# Designing a minibinder for a DUF3261 domain-containing protein

The target is a DUF3261 domain-containing protein from Pseudomonadota.

Target sequence: MKALTRLILLSALALAGCASAPHEAGCTALAPSLRYCLQALPAGQALAVNQLVEFTLPDRPDGERLVFAIDAHAAHMQIVALTPLGQKVFRITADHGTLTWDGPPAAEALGLQLPALIQLMSWPVDAVREGLGQDAELSTTAHGRTIRQGDAPPVLTTRQSDTDPTRGTIDAVFAPMDARIRVTRLEE

Starting binder: SFEDMSEEEKKEYIKATIKLAREHGYDKAADKLEEILKEGNLDAFEPYAPLLKLVISIIEHNQ

Predicted starting complex, target first:
Amino acid sequence: MKALTRLILLSALALAGCASAPHEAGCTALAPSLRYCLQALPAGQALAVNQLVEFTLPDRPDGERLVFAIDAHAAHMQIVALTPLGQKVFRITADHGTLTWDGPPAAEALGLQLPALIQLMSWPVDAVREGLGQDAELSTTAHGRTIRQGDAPPVLTTRQSDTDPTRGTIDAVFAPMDARIRVTRLEE
Amino acid sequence: SFEDMSEEEKKEYIKATIKLAREHGYDKAADKLEEILKEGNLDAFEPYAPLLKLVISIIEHNQ
Repeated sequence: MKALTRLILLSALALAGCASAPHEAGCTALAPSLRYCLQALPAGQALAVNQLVEFTLPDRPDGERLVFAIDAHAAHMQIVALTPLGQKVFRITADHGTLTWDGPPAAEALGLQLPALIQLMSWPVDAVREGLGQDAELSTTAHGRTIRQGDAPPVLTTRQSDTDPTRGTIDAVFAPMDARIRVTRLEE
Repeated sequence: SFEDMSEEEKKEYIKATIKLAREHGYDKAADKLEEILKEGNLDAFEPYAPLLKLVISIIEHNQ
């Protein structure tokens, strides 16, 4: 009995000792002290959509436009960005938190942050909460999402025309840049 | 990648980004990045990089 108890305790310590300090692959900062870690889609779910994305920054009130072709399933996500004329600008592939960037080197920083923003706007609410962890609160309604740290102003606020955020239109404000983002699902 | 930089490397990267933003007429964005340098919490830079660099990529691609 005592020898078996010691073996069980040693096995438990070994299992605890095998947990390495987390390498937070697929995690990025959204604001000071706010991180988001990329999430898989739930089993049996997939996303394959084309979206018109309009970005408006204060310096450029006319905005910029890209088309995003998004394919995601499980822990795999691919984003191909095209101009409205169909020229490829970049490709991002995220696979179990490992990123591949194919695009202008100056924009490689998008590799984690763009997938993170897409997930914050469009992934299932429970997955988004998992990716935020304890760093922030996600408040959600049928009409949008708010991500906030304590009493600070929201980092991200969205309004969505459909209860399914992958359909219809999303209007978002990303506070760090005063960015206004409109996402419109393109019909096939 | 930014996260892995030394403090000196982070400052230089932010300064280079500020210069790039001003060259492309993004003075309001550059002003916000200057505040990050002044306040010293350099990790606050990461949320600003993606959208700014995306917009600059679009401009450069269309040249």

All structures and outcomes here are computed, so experiments might show different effects on binding.

## The loop after the binder's first helix

The first design swaps Y to F at position 26, where the tyrosine packs against target L57, D59 and R60 and hydrogen-bonds to R60. Does predicted binding drop?

Result: No, it climbs sharply, and this becomes the parent, the best design so far. F26 keeps only the packing on target D59 and R60. The hydroxyl appears dispensable, though the contacts do not explain so large a gain.

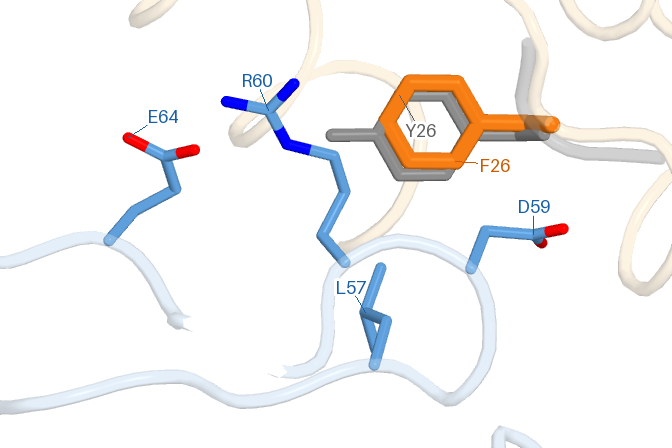
Y to F at position 26 near target L57, D59 and R60, with the old side chain gray, the new one orange and target residues blue. These views use one predicted model apiece and draw its polar contacts as dashes; the description keeps to bonds found in a majority of the models.

## Along the third helix

Take D to E at position 43, which has no steady contact, and S to A at position 57, which touches target P104. Would you expect the modelled hold to loosen?

Result: Yes, it loosens. Both positions keep their contact patterns, while binder L51 leaves target F55. Neither swap is clearly responsible.

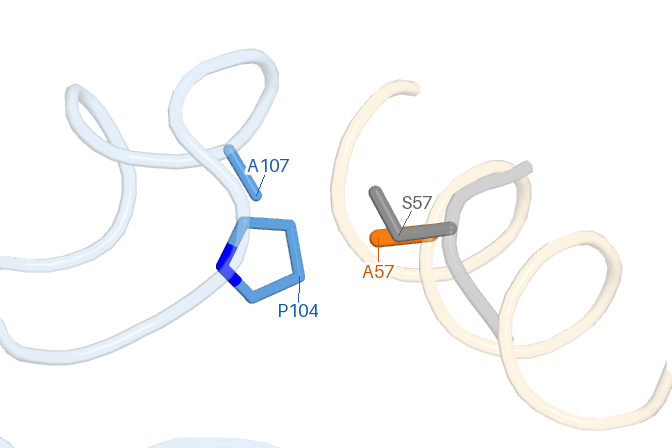
S to A at position 57, with target P104 and A107.

Binder P50 rests on target A109, L110 and Q113. Is P to E at position 50 a predicted gain or loss?

Result: A loss, although E50 keeps those neighbors and hydrogen-bonds to the backbone of target Q113. A charge beside a leucine may cost more than the bond repays.

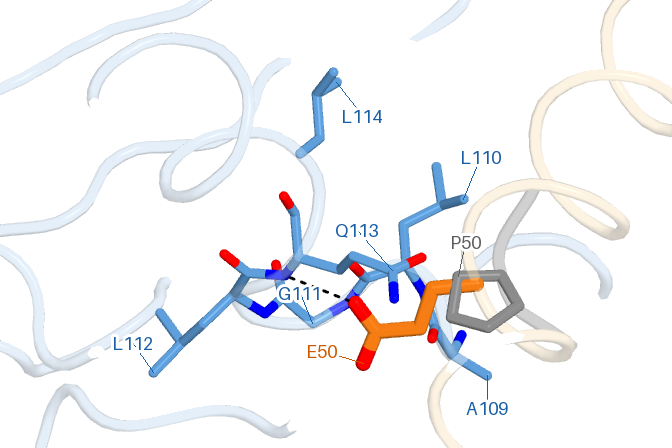
P to E at position 50, with target A109, L110 and Q113.

This design combines N to F at position 41, A to G at 44, P to H at 47 and L to M at 54. Binder N41 has no steady partner, and A44 grazes target P32. Binder P47 lies on target L30, A31 and P176 and bonds through its backbone to Q113, while binder L54 meets target F90 and L110. Should these swaps help engagement?

Result: No, they are predicted to hinder it badly. F41 and H47 reach target P32 and M54 adds target F55, but G44 has no steady contact, and hydrogen bonds to target Q113 and P176 vanish. Glycine and histidine may unsettle this part of the helix, though no swap is isolated.

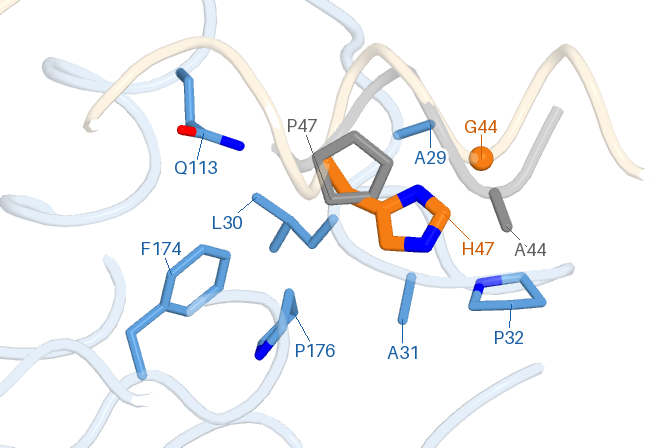
P to H at position 47 and A to G at 44, with target L30, A31, P32 and P176.

Consider D to E at position 27, whose backbone bonds to target D59, with S to Y at position 57, beside target P104. In your view, does the binder stick better?

Result: Yes, predicted binding improves, giving a new parent. E27 keeps the backbone bond, and Y57 spans target V89 and P104. The ring plausibly covers nonpolar surface beyond serine's reach, though E27 may contribute too.

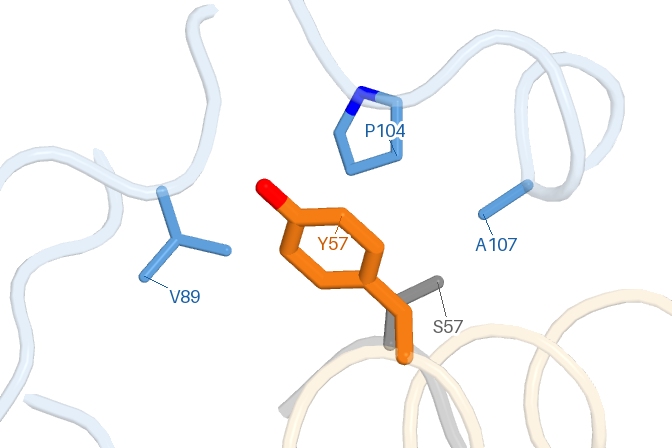
S to Y at position 57, with target V89, P104 and A107.

Judge E to I at position 46, which brushes target A29 and Q113, with V to I at position 55, which sits against target F55, L57 and E64. Does computed binding fall?

Result: Yes, it falls, and the parent stays. I46 packs on target A29 and makes a backbone bond to Q113, while I55 keeps valine's partners. These contacts leave the decline unexplained.

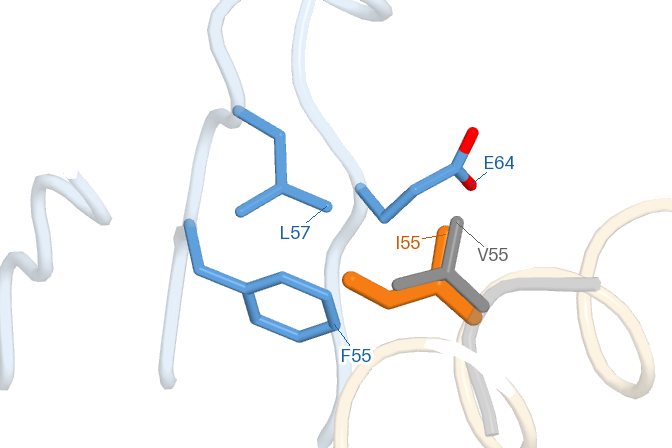
V to I at position 55, with target F55, L57 and E64.

Binder Y48 packs against target P176 and M177 and bonds to the P176 backbone, while binder I58 touches target L66. Would Y to W at position 48 and I to R at 58 loosen the hold?

Result: No, the predicted hold is about the same, so neither is kept. W48 reproduces tyrosine's contacts, and R58 adds a salt bridge to target E64 and a bond to the R65 backbone. Lost packing on target L57 and V89 may offset these additions.

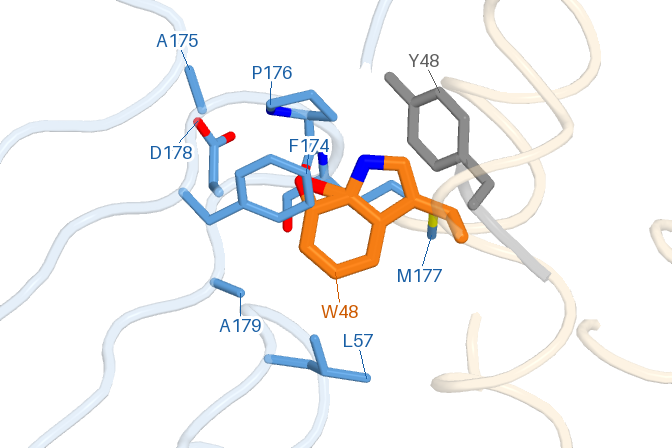
Y to W at position 48, with target P176 and M177.

Next come V to K at position 55, facing target F55, L57 and E64, and Y to V at 57, covering target V89 and P104. Is that a gain or a loss?

Result: A large predicted loss. Binder K55 forms a salt bridge with target E64 and bonds to the target's F55 backbone, while binder V57 trades target V89 for A107. Placing a charge among nonpolar groups and removing the ring could both be costly.

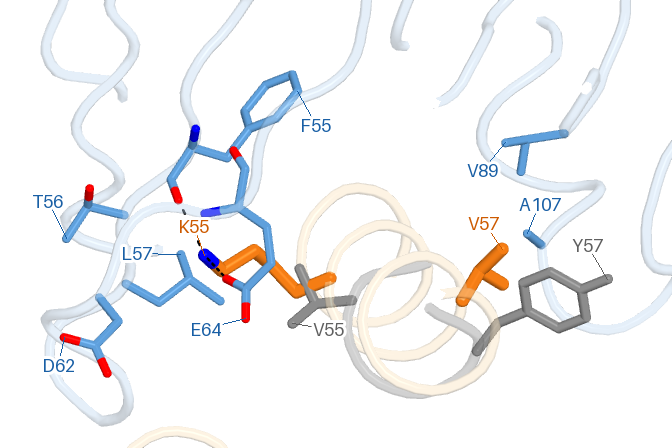
V to K at position 55 and Y to V at 57, with target F55, L57, E64, V89 and A107.

Now try D to E at position 43, Y to F at 48, I to L at 58 and I to S at 59. Binder D43 has no steady partner, Y48 engages target P176 and M177, I58 meets target L66, and I59 meets target R60. Would you expect better engagement?

Result: Yes, the swaps are predicted to help, and all enter the parent. E43 reaches target P32, F48 keeps its packing without the hydrogen bond, and S59 only skims the target. L58 nestles among target F55, E64, L66 and V89. Its shape may suit this mostly nonpolar patch, but the credit is shared.

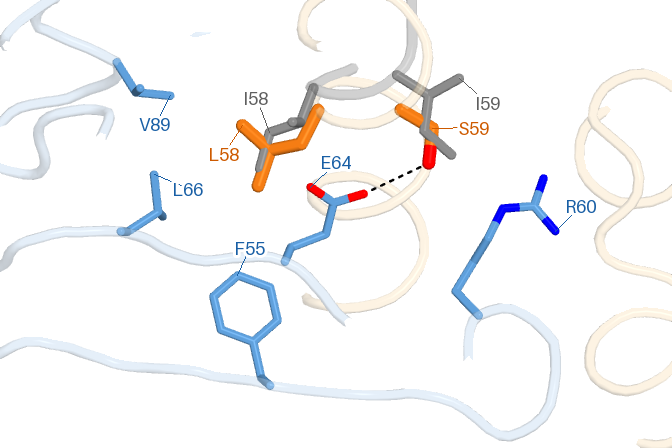
I to L at position 58 and I to S at 59, with target F55, R60, E64, L66 and V89.

## The second helix and the middle of the interface

Binder K28 lies against target P58 and D59, with a backbone bond to D59, and binder L51 packs on target F55 and M177. Do K to Y at position 28 and L to M at 51 make it stick better?

Result: No, predicted binding stays roughly level, and the parent stands. Y28 keeps the backbone bond and adds a hydrogen bond to target D178. M51 only brushes its neighbors, including target L110, M177 and I181, so looser packing may cancel any benefit.

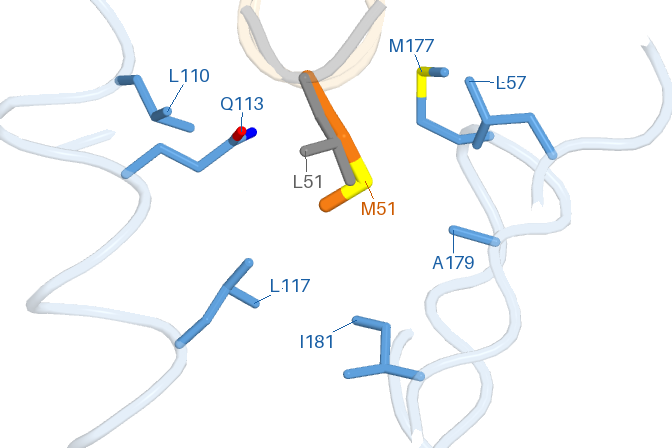
L to M at position 51, with target L110, L117, M177 and I181.

Judge L to F at position 54, against target F90 and L110, with E to I at 60, which has no steady contact. Does predicted binding drop?

Result: No, it holds steady, and neither swap is kept. F54 adds target L66, V89 and A107, and I60 still finds no partner. Binder K53, V55 and L58 each lose packing, suggesting that the ring gains ground at its neighbors' expense.

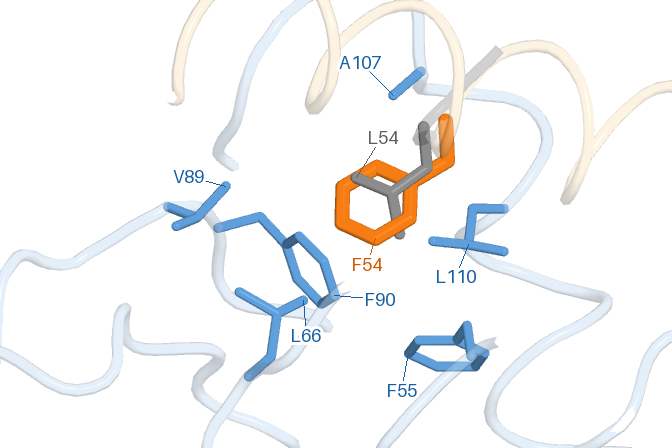
L to F at position 54, with target L66, V89, F90, A107 and L110.

Binder E43 touches target P32, and binder L51 meets target F55 and M177. Would E to M at position 43 and L to K at 51 weaken the hold?

Result: Yes, the predicted hold weakens drastically, and no reliable bound arrangement emerges. Burying lysine's charge in a hydrophobic pocket is the likeliest cause, though it is not tested alone.

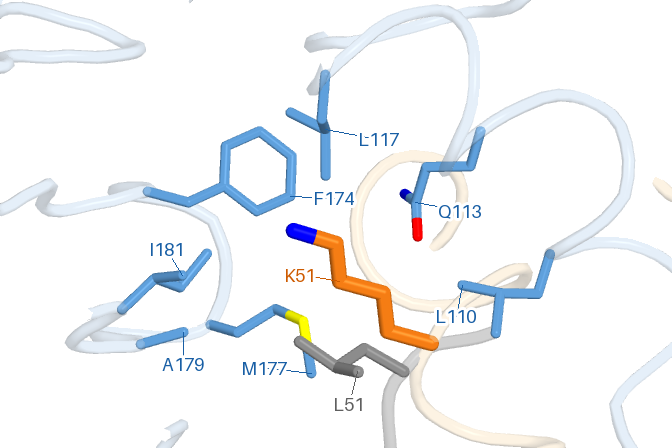
L to K at position 51, overlaid on the parent's pose, with target L110, L117, M177 and I181.

Take E to Y at position 27, A to Q at 29, E to I at 46 and L to H at 58. The backbones of binder E27 and A29 bond to target D59, binder E46 touches target A29, and binder L58 sits among target F55, E64, L66 and V89. Gain or loss?

Result: A heavy predicted loss, with the binder's placement too uncertain to read contacts. The swaps might disturb the second helix's approach to target D59 or the packing at binder position 58, but these possibilities cannot be separated.

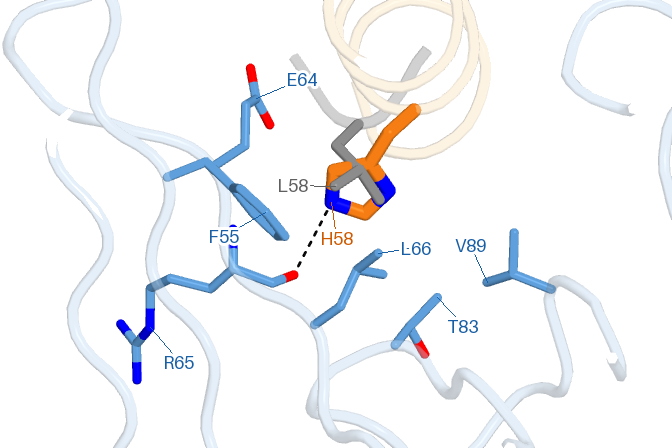
L to H at position 58, with target F55, E64, L66 and V89.

Here K to Y at position 28, beside target P58 and D59, joins V to F at 55, against target F55 and L57. Should this help the binder engage?

Result: No, modelled engagement seems unaffected, so the parent remains. Y28 again bonds to target D178, and the new phenylalanine extends to target T56, R60, G63 and E64. Losing binder E3's salt bridge to target R35, along with packing at binder positions 54 and 58, may balance this.

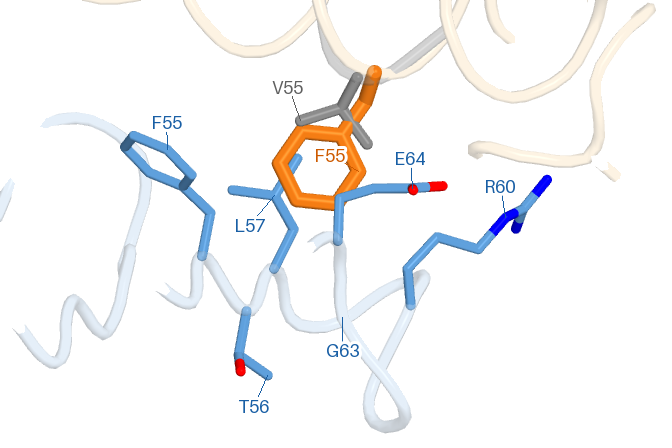
V to F at position 55, with target F55, T56, L57, R60, G63 and E64.

## The third helix's nonpolar face

Binder F48 rests on target P176 and M177. What is your view: does F to P at position 48 improve binding?

Result: No, predicted binding is far worse, and the complex cannot be modelled with confidence. The swap removes the aromatic ring and puts a second proline directly after binder P47, probably distorting the helix.

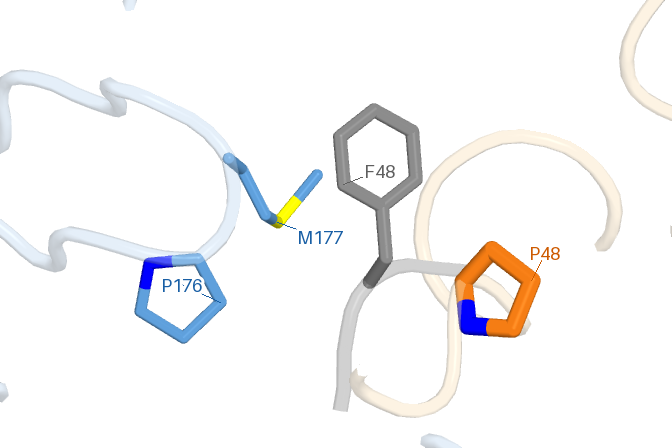
F to P at position 48, overlaid on the parent's pose, with target P176 and M177.

Judge K to L at position 53, which touches target A106, with L to I at 54, which touches target F90 and L110. Does computed binding drop?

Result: No, it climbs, and both swaps join the parent. L53 covers target A106 and A107, while I54 keeps only target F90. Binder F2 and Y13 gain hydrogen bonds to the backbones of target A109 and A106, respectively, although binder P47, F48 and P50 each give up a contact. Leucine plausibly suits the alanines better than lysine does, and the binder may settle differently.

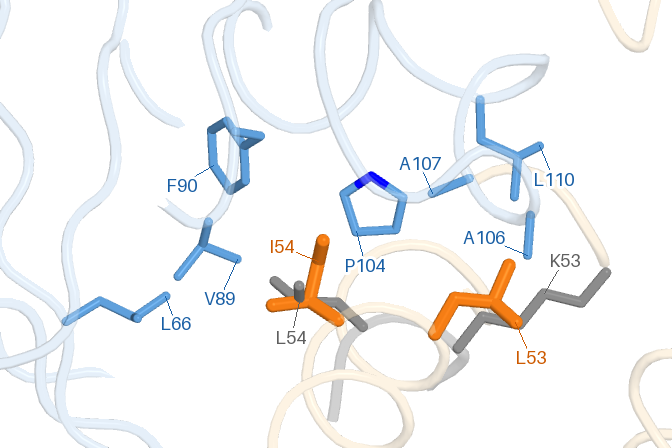
L to I at position 54 and K to L at 53, with target F90, A106, A107 and L110.

Binder L51 now packs on target F55, L114 and M177, and binder V55 on target F55, L57 and E64. Would you expect L to M at position 51 and V to F at 55 to loosen the hold?

Result: Yes, the predicted hold loosens greatly. M51 exchanges target L114 for I181, and the phenylalanine again spreads toward target R60 and G63. Each swap appeared in a neutral design on the previous parent. Together, or beside I54, they may crowd the interface, though the contacts do not establish this.

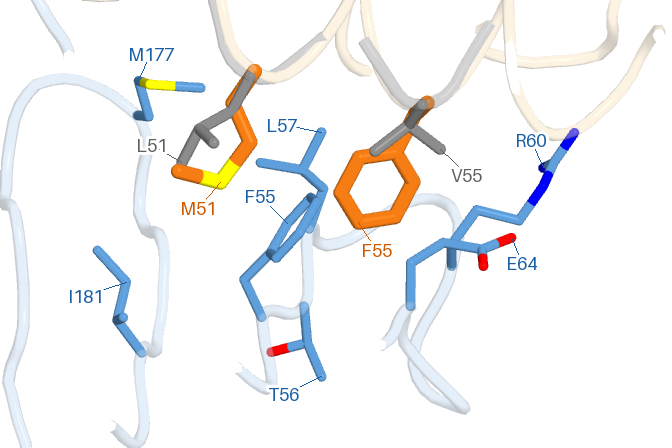
V to F at position 55 and L to M at 51, with target F55, L57, R60, M177 and I181.

## What this target wants

The best design overall is the parent carrying L53 and I54, with a confidently modelled interface and far better predicted binding than the start. It also inherits F26, E27, E43, F48, Y57, L58 and S59.

Final binder: SFEDMSEEEKKEYIKATIKLAREHGFEKAADKLEEILKEGNLEAFEPFAPLLLIVIYLSEHNQ

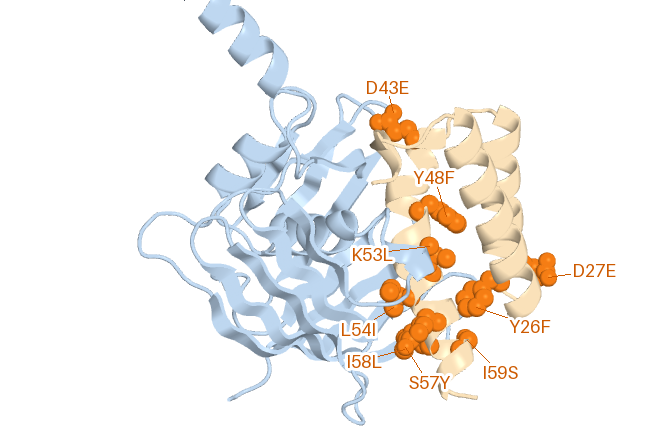
The final complex, with the target pale blue, the binder pale orange and side chains that differ from the start as orange spheres.

The predictions favor a binder that cups target D59 with backbone hydrogen bonds from positions 27 to 29 and sets phenylalanine at position 26 against target D59 and R60. That swap is the only gain shown in isolation.

On the third helix they favor a largely nonpolar face. This means prolines at 47 and 50, an aromatic ring at 48 against target M177, and leucine at 51 among target F55, L114 and M177. Further along, they favor leucine at 53 over target A106 and A107, isoleucine at 54 on target F90, compact valine at 55, and tyrosine at 57 with leucine at 58 around target V89. Several of these preferences rest on grouped swaps.

They argue against proline at 48 and glutamate at 50, and less directly against lysine at 51 or 55 and enlarging both positions together. Extra hydrogen bonds, salt bridges and bulk often bring no predicted benefit here, so the fit of the whole face appears to matter more than any added contact.